The target is the CARD domain of rat nucleolar protein 3.

Target sequence: MQERPSETIDRERKRLVETLQADSGLLLDALVARGVLTGPEYEALDALPDAERRVRRLLLLVQSKGEAACQELLRCAQQTVSMPDPAWDWQH

Starting nanobody, numbered sequentially: EVQLVESGGGLVQPGGSLRLSCAASGFSLSWYIMSWVRQAPGKGLEWIGRIDILGITNYNPSLKSLVTISRDNSKNTLYLQMNSLRAEDTATYYCARSLFAGPAAMDIWGQGTTVTVSS

Structure prediction before any mutation:
Amino acid sequence: MQERPSETIDRERKRLVETLQADSGLLLDALVARGVLTGPEYEALDALPDAERRVRRLLLLVQSKGEAACQELLRCAQQTVSMPDPAWDWQH
Amino acid sequence: EVQLVESGGGLVQPGGSLRLSCAASGFSLSWYIMSWVRQAPGKGLEWIGRIDILGITNYNPSLKSLVTISRDNSKNTLYLQMNSLRAEDTATYYCARSLFAGPAAMDIWGQGTTVTVSS
């Protein structure tokens, strides 16, 4: 079962939308830096009235760009939302 | 259905080595963070480490010298190599999937494979 990154985005859409809202600005910055978004695309997304709509539109835009862009989105999202590893604070 | 199945556990002598496998089905492990966690008898969970979609690994500092995590995306399989095993490494070993890092993020777990280190 070798799904493409765009298919992973489809499967995880609700979780991505819910989780990425708080960090959507940082995510947009990272995607521009990686060459996934153009400056005009960044500005159009940044102009949207709320973070939920911004993330939903971002996911659709990135999926339209192809699988390489989807892979970069998943990579950037994981780096942007990273939490401390359990090992240094985990009692088990 | 989404499933993780660990294998490769068994009895091993102190000082020995063992490679555990974790076969994923129903999803591609290529696009998730994959982790190994263990539980010694009567103890709580202990995080071993993870591998991200770029292949970058992070390990529990107390285990770093003893373990290596790898994956083979073409086989949809995660691996844990363990070396220089001690009786204290006796445990059930689990693989787990997460979309993001963090202790609460692991949403799919395998059933575990048991490793016993004994003479």
């Amino acid at each position: 079962m070798q799904e493409r990154p765009s298919e992973t985005i489809d499967r995880e859409r609700k979780r991505l939308v819910e989780t990425l809202q708080a960090d959507s600005g940082l995510l947009l910055d990272a995607l521009v830096a990686r060459g996934v978004l153009t400056g005009p695309e960044y500005e159009a997304l940044d102009a949207l009235p709320d973070a939920e709509r911004r993330v939903r539109r971002l996911l659709l835009l990135v999926q339209s760009k192809g699988e390489a862009a989807c892979q970069e989105l998943l990579r950037c999202a994981q780096q942007t939302v990273s939490m401390p590893d359990p090992a240094w604070d985990w009692q088990h | 259905e989404v499933q993780l199945v660990e294998s490769g556990g068994g009895l091993v002598q102190p000082g020995g080595s063992l490679r555990l496998s974790c076969a994923a089905s129903g999803f591609s492990l290529s696009w998730y963070i994959m982790s190994w966690v263990r539980q010694a008898p009567g103890k709580g969970l202990e995080w071993i480490g993870r591998i991200d979609i770029l292949g970058i690994t992070n390990y529990n500092p107390s285990l770093k010298s003893l373990v290596t995590i790898s994956r083979d995306n073409s086989k949809n399989t995660l691996y844990l190599q363990m070396n220089s095993l001690r009786a204290e490494d006796t445990a059930t070993y689990y693989c787990a999937r997460s979309l993001f890092a963090g202790p609460a993020a692991m949403d799919i777990w395998g059933q575990g494979t048991t490793v016993t280190v004994s003479s």

All structures and binding effects here are computed predictions, not laboratory measurements.

Round 1. What does W31Y+P103V do? In the binder's CDR1, W31 rests against target P5, T8, Q71 and L74 and hydrogen-bonds to the E3 backbone; in CDR3, P103 grazes target P86.

Prediction: The design scores slightly above the start and becomes the reference. Y31 keeps the packing, loses the E3 bond and bonds through its backbone to target Q78. Binder V103, M106 and W109 meet target W90, and binder D52 bonds to target Q79. A smaller ring seems sufficient at 31, though either edit could explain the gain.

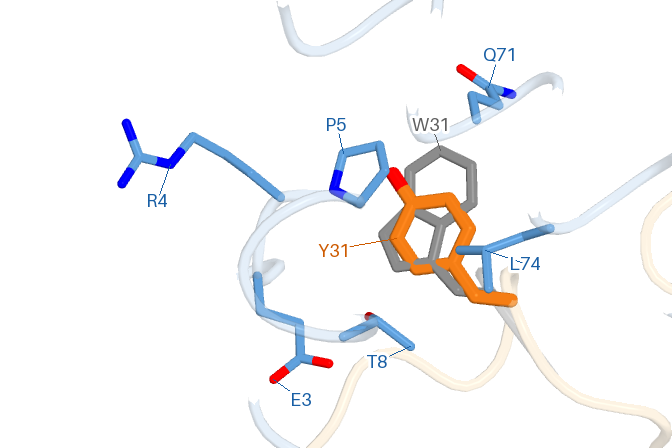
W31Y beside target E3, P5, T8, Q71 and L74, with the old side chain gray, the new one orange and target residues blue. Each close-up shows one of several predicted models, with close polar atoms joined by dashes; the description keeps to bonds found in a majority of the models.

Round 2. What about Y31W alone, replacing the tyrosine that touches target P5, T8, Q71, L74 and Q78?

Prediction: The calculation disfavors it, so Y31 stays. The bond to target E3 returns, but binder residues 31 and 53 lose target Q78, while D52 and L54 lose target Q79. In this background, the larger ring may shift neighboring CDR2.

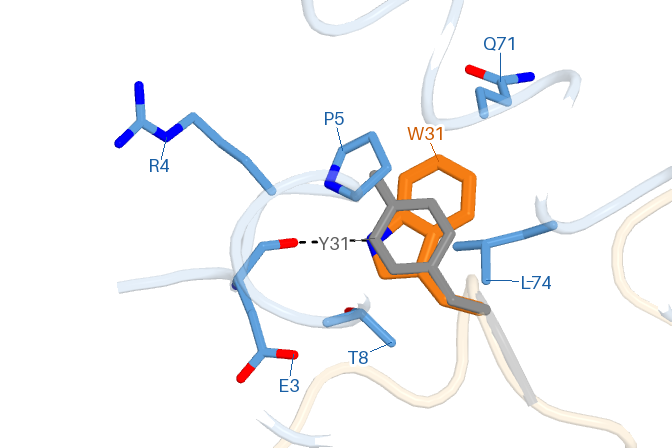
Y31W among target E3, P5, T8, Q71 and L74.

Round 3. How does S30E+Y31W fare, pairing that ring swap with an edit to a serine that brushes target Q2?

Prediction: It scores below the reference and is dropped. E30 finds no lasting partner, and W31 reaches target E3 but loses T8 and Q78. Binder D52 again loses its bond to target Q79, suggesting a cost shared with the previous round.

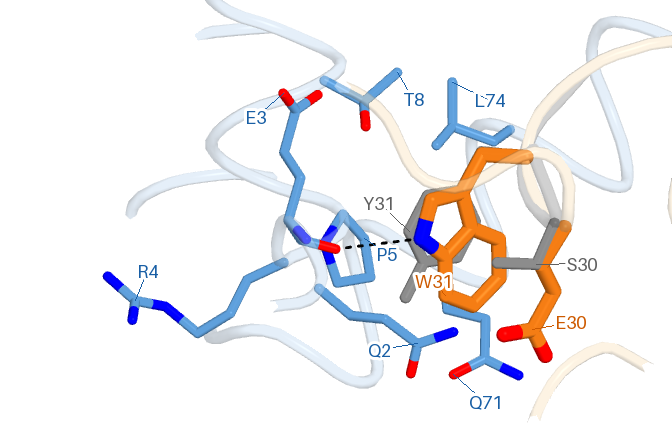
S30E+Y31W near target Q2, E3, P5 and T8.

Round 4. What follows from Y32W+D52A+R97H+G102H? Binder Y32 hydrogen-bonds to target E12, with which binder R97 forms a salt bridge. D52 bonds to target Q79, and G102 has no stable contact.

Prediction: The modelled interface deteriorates sharply, and the reference stands. The binder cannot be placed reliably. Disrupting the pairing with target E12 is a plausible cause, since histidine is shorter than arginine and mostly uncharged.

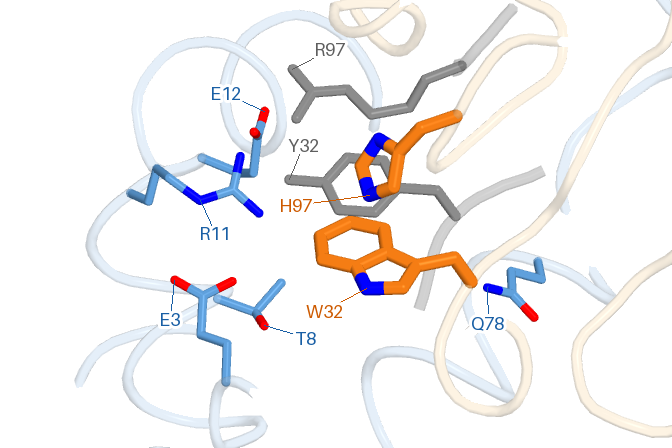
Y32W+R97H with target T8, R11 and E12.

Round 5. What happens with Y31W+I56T+A101P+V103P? Y31 occupies the target patch around P5 and L74, I56 has no regular partner, A101 skims target M83, and V103 lies against target W90.

Prediction: The predicted effect is positive, making this the reference. W31 bonds to both E3 and Q78 of the target, P101 settles against target V81 and M83, and P103 retains target W90. T56 stays unengaged. With 31 and 103 back to their starting residues, the advance over the start belongs to I56T+A101P. Proline may stiffen CDR3 while adding nonpolar contact.

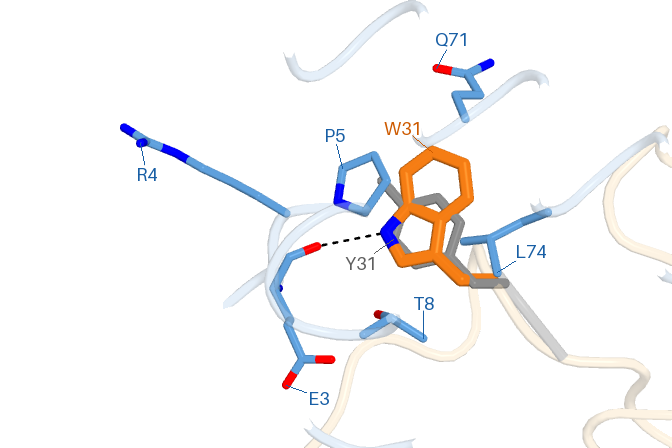
Y31W against target E3, P5, T8, Q71 and L74.

Round 6. How does S28H+W31N compare? S28 touches target E3, while W31 spans target E3, P5, T8, Q71, L74 and Q78.

Prediction: It scores far below the reference and is discarded, with no dependable model of the complex. A small polar amide probably cannot replace a broad ring, although S28H may contribute.

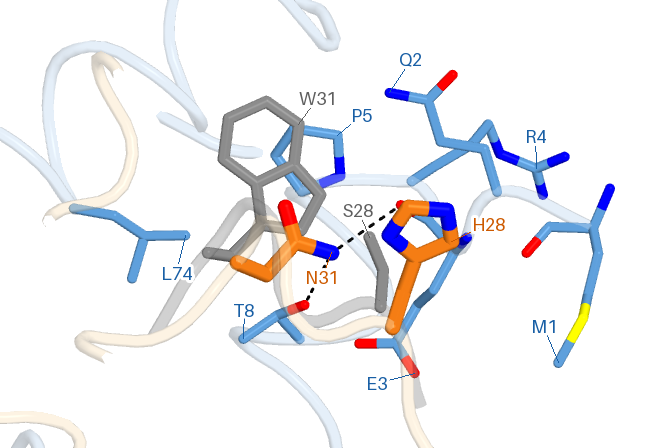
S28H+W31N near target Q2, E3, P5, T8 and L74.

Round 7. What comes of S28Q+W31I+Y32W+I33E? Besides the same S28 and W31 contacts, this involves Y32, against target T8 and E12, and I33, at the edge of target Q78.

Prediction: The calculation strongly disfavors the set, and none of it is kept. The binding geometry is uncertain, but losing both the ring at 31 and the hydroxyl at 32 could undo CDR1's fit.

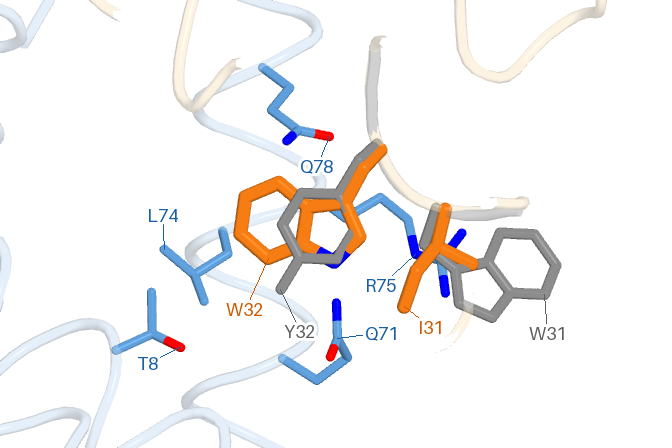
W31I+Y32W with target T8, Q71, L74, R75 and Q78, the old binder overlaid on the new pose.

Round 8. What is the effect of W31T+D52Y, where W31 covers the target patch around P5 and L74 and D52 now only grazes target Q79?

Prediction: The predicted effect is strongly negative, so the reference holds. No trustworthy arrangement emerges. Threonine may leave the patch uncovered, or tyrosine may crowd CDR2.

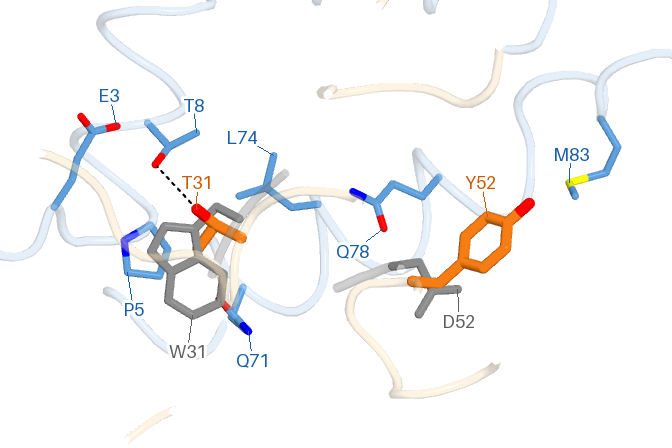
W31T+D52Y with target P5, T8, L74, Q78 and M83.

Round 9. Where does S28H+I33G+R97E+M106L lead? S28 meets target E3, I33 brushes target Q78, and M106 leans on target W90. R97 pairs with target E12, close to the target's R11 and R15.

Prediction: The design falls far below the reference and is set aside, its placement unresolved. Glutamate at 97 might suit the nearby arginines, but it would face E12 with a like charge. That is one possible cause among these edits.

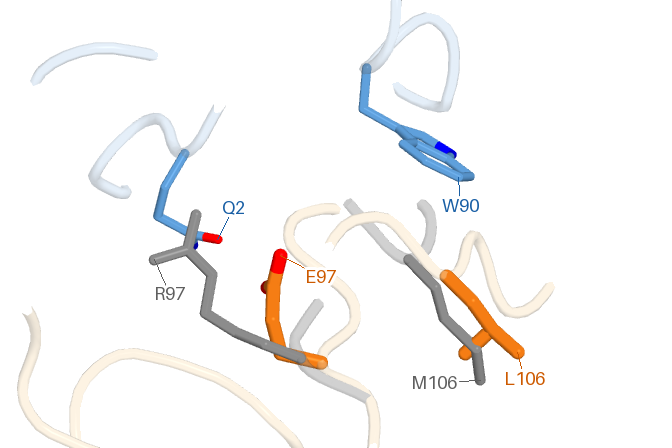
R97E+M106L with target Q2 and W90, the old binder superimposed on the new pose.

Round 10. What does W31F do on its own, given that W31 packs against target P5, T8, Q71 and L74 and bonds to E3 and Q78?

Prediction: The modelled interface improves, and F31 enters the reference. Phenylalanine keeps the packing without those hydrogen bonds. Meanwhile, binder D52 bonds to target Q79 and the I53 backbone to target Q78. Aromatic packing therefore seems to matter more than the E3 bond, and the smaller ring may let CDR2 settle closer.

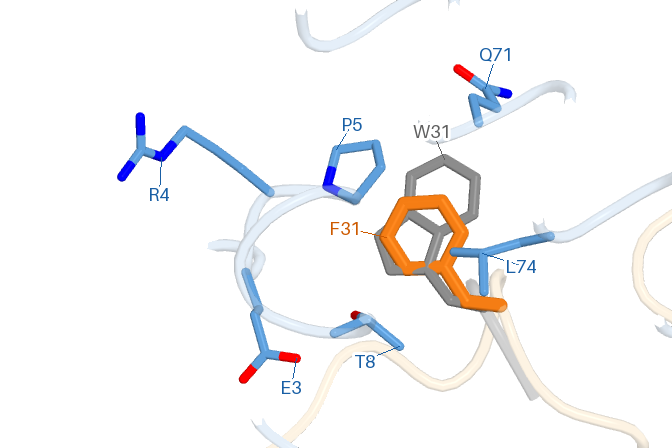
W31F beside target E3, P5, T8, Q71 and L74.

Round 11. How does I33S+L54E+G102I+P103W fare? I33 contacts target Q78, and L54 lies along target R75 and Q79. G102 and P103 lightly touch target M83 and W90, respectively.

Prediction: It is heavily disfavored and goes no further, yielding no convincing complex. Although glutamate could pair with target R75, the edits may sacrifice nonpolar packing at 33 and 54 or overfill the CDR3 turn.

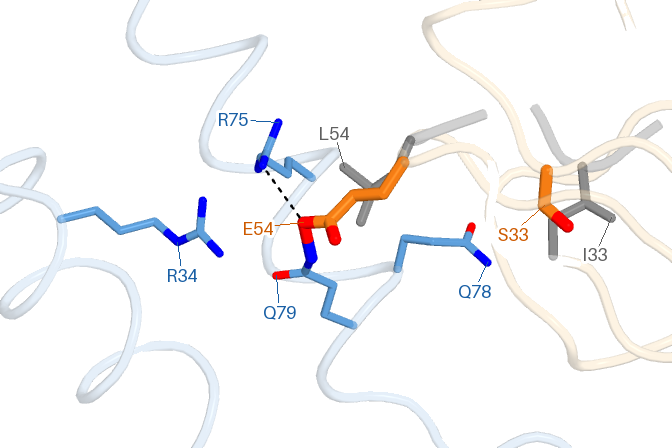
I33S+L54E with target R34, R75, Q78 and Q79.

Round 12. What about I33L+I53L? Both isoleucines touch target Q78; I53 also bonds to it through the backbone and contacts target L74 and R75.

Prediction: The modelled interface deteriorates greatly, so both isoleucines remain. The binder's position is too uncertain for contacts to explain this. Leucine has the same size but branches differently, suggesting that shape matters at one or both sites.

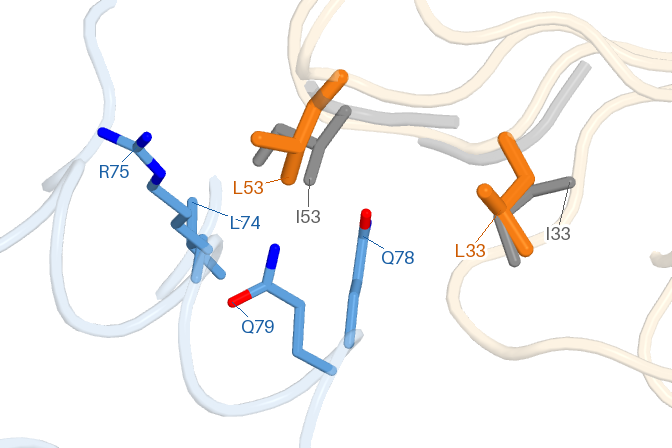
I33L+I53L near target L74, R75, Q78 and Q79.

Round 13. What results from F31I+F100I+P101L+G102N? F31 covers the target patch around P5, and F100 nestles among target R15, L16, T19, L20, A77, Q78 and V81. P101 meets target V81 and M83, and G102 skims the latter.

Prediction: This scores far below the reference, which is retained. No reliable binding mode appears. Isoleucines probably cover less of the target's helices than the rings do, and losing proline may loosen CDR3.

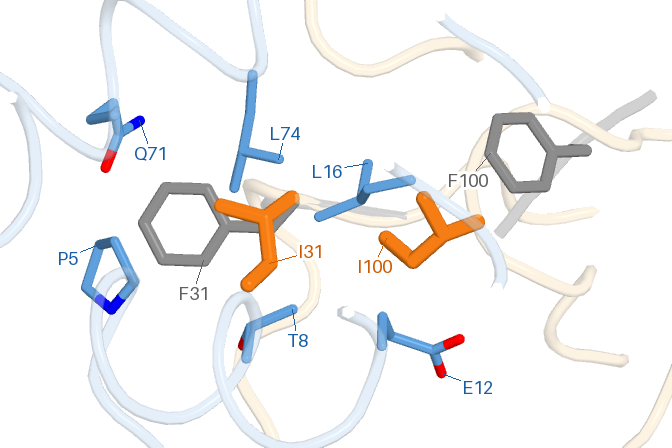
F31I+F100I with target P5, T8, E12, L16, Q71 and L74, the old binder aligned to the new pose.

Round 14. How does I53F+P103L compare, with I53 set against target L74, R75 and Q78 and P103 just reaching target W90?

Prediction: The predicted effect is sharply negative, and neither edit is kept. The docking is doubtful. A ring at 53 may be too bulky beside the target helix, though the lost proline could also matter.

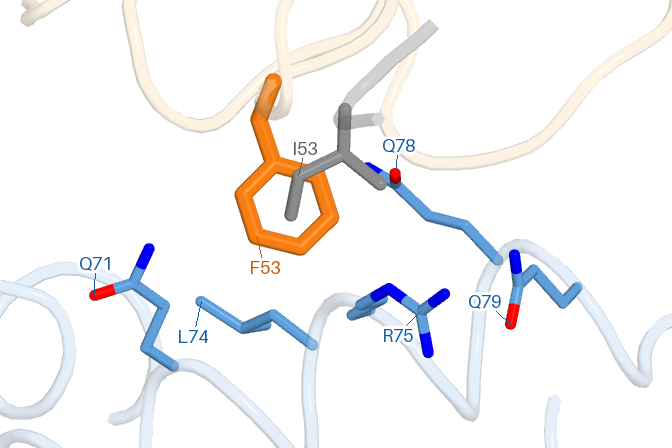
I53F among target Q71, L74, R75, Q78 and Q79.

Round 15. What happens with F31W+A105H, where F31 contacts target P5, T8, Q71 and L74 and A105 has no consistent partner?

Prediction: The calculation favors the pair, which becomes the reference. W31 regains its bonds to target E3 and Q78, H105 grazes target T19, and binder D107 packs against target R15. Only A105H separates this design from the lower-ranked round 5 reference, so histidine likely supplies the gain. Its faint contact does little to explain why.

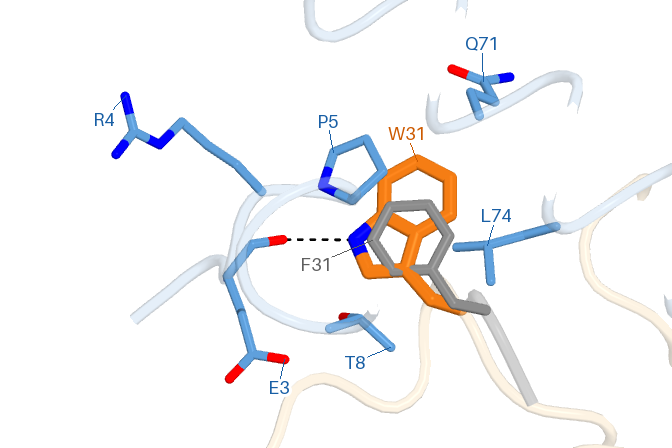
F31W beside target E3, P5, T8, Q71 and L74.

The best design overall carries I56T+A101P+A105H and scores far above the start, with moderate confidence in its predicted interface: EVQLVESGGGLVQPGGSLRLSCAASGFSLSWYIMSWVRQAPGKGLEWIGRIDILGTTNYNPSLKSLVTISRDNSKNTLYLQMNSLRAEDTATYYCARSLFPGPAHMDIWGQGTTVTVSS

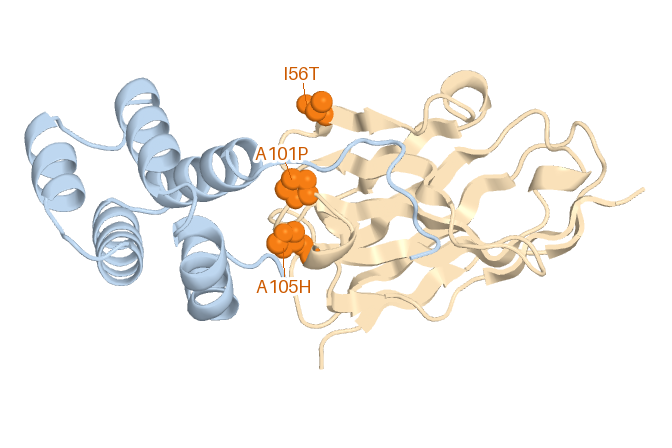
The final complex, with the target pale blue, the binder pale orange and the side chains from I56T+A101P+A105H as orange spheres.

What does this target want from a binder?

The predictions favor an aromatic residue at binder position 31, against target P5, T8, Q71 and L74, with F and Y each beating W in a direct swap. The favored designs keep Y32 and R97 as polar partners for target E12, D107 opposite target R15, and hydrophobic I53, L54, L99 and F100 along the target helices. Binder P101 meets target M83, while W47, P103, M106 and their neighbors gather around target W90. Histidine appears helpful at 105.

The changes to avoid are nonaromatic residues at 31 or 100, loss of the partners for target E12, and reshaping of binder I33 or I53. All were disfavored in combination with other edits, so their individual costs remain uncertain.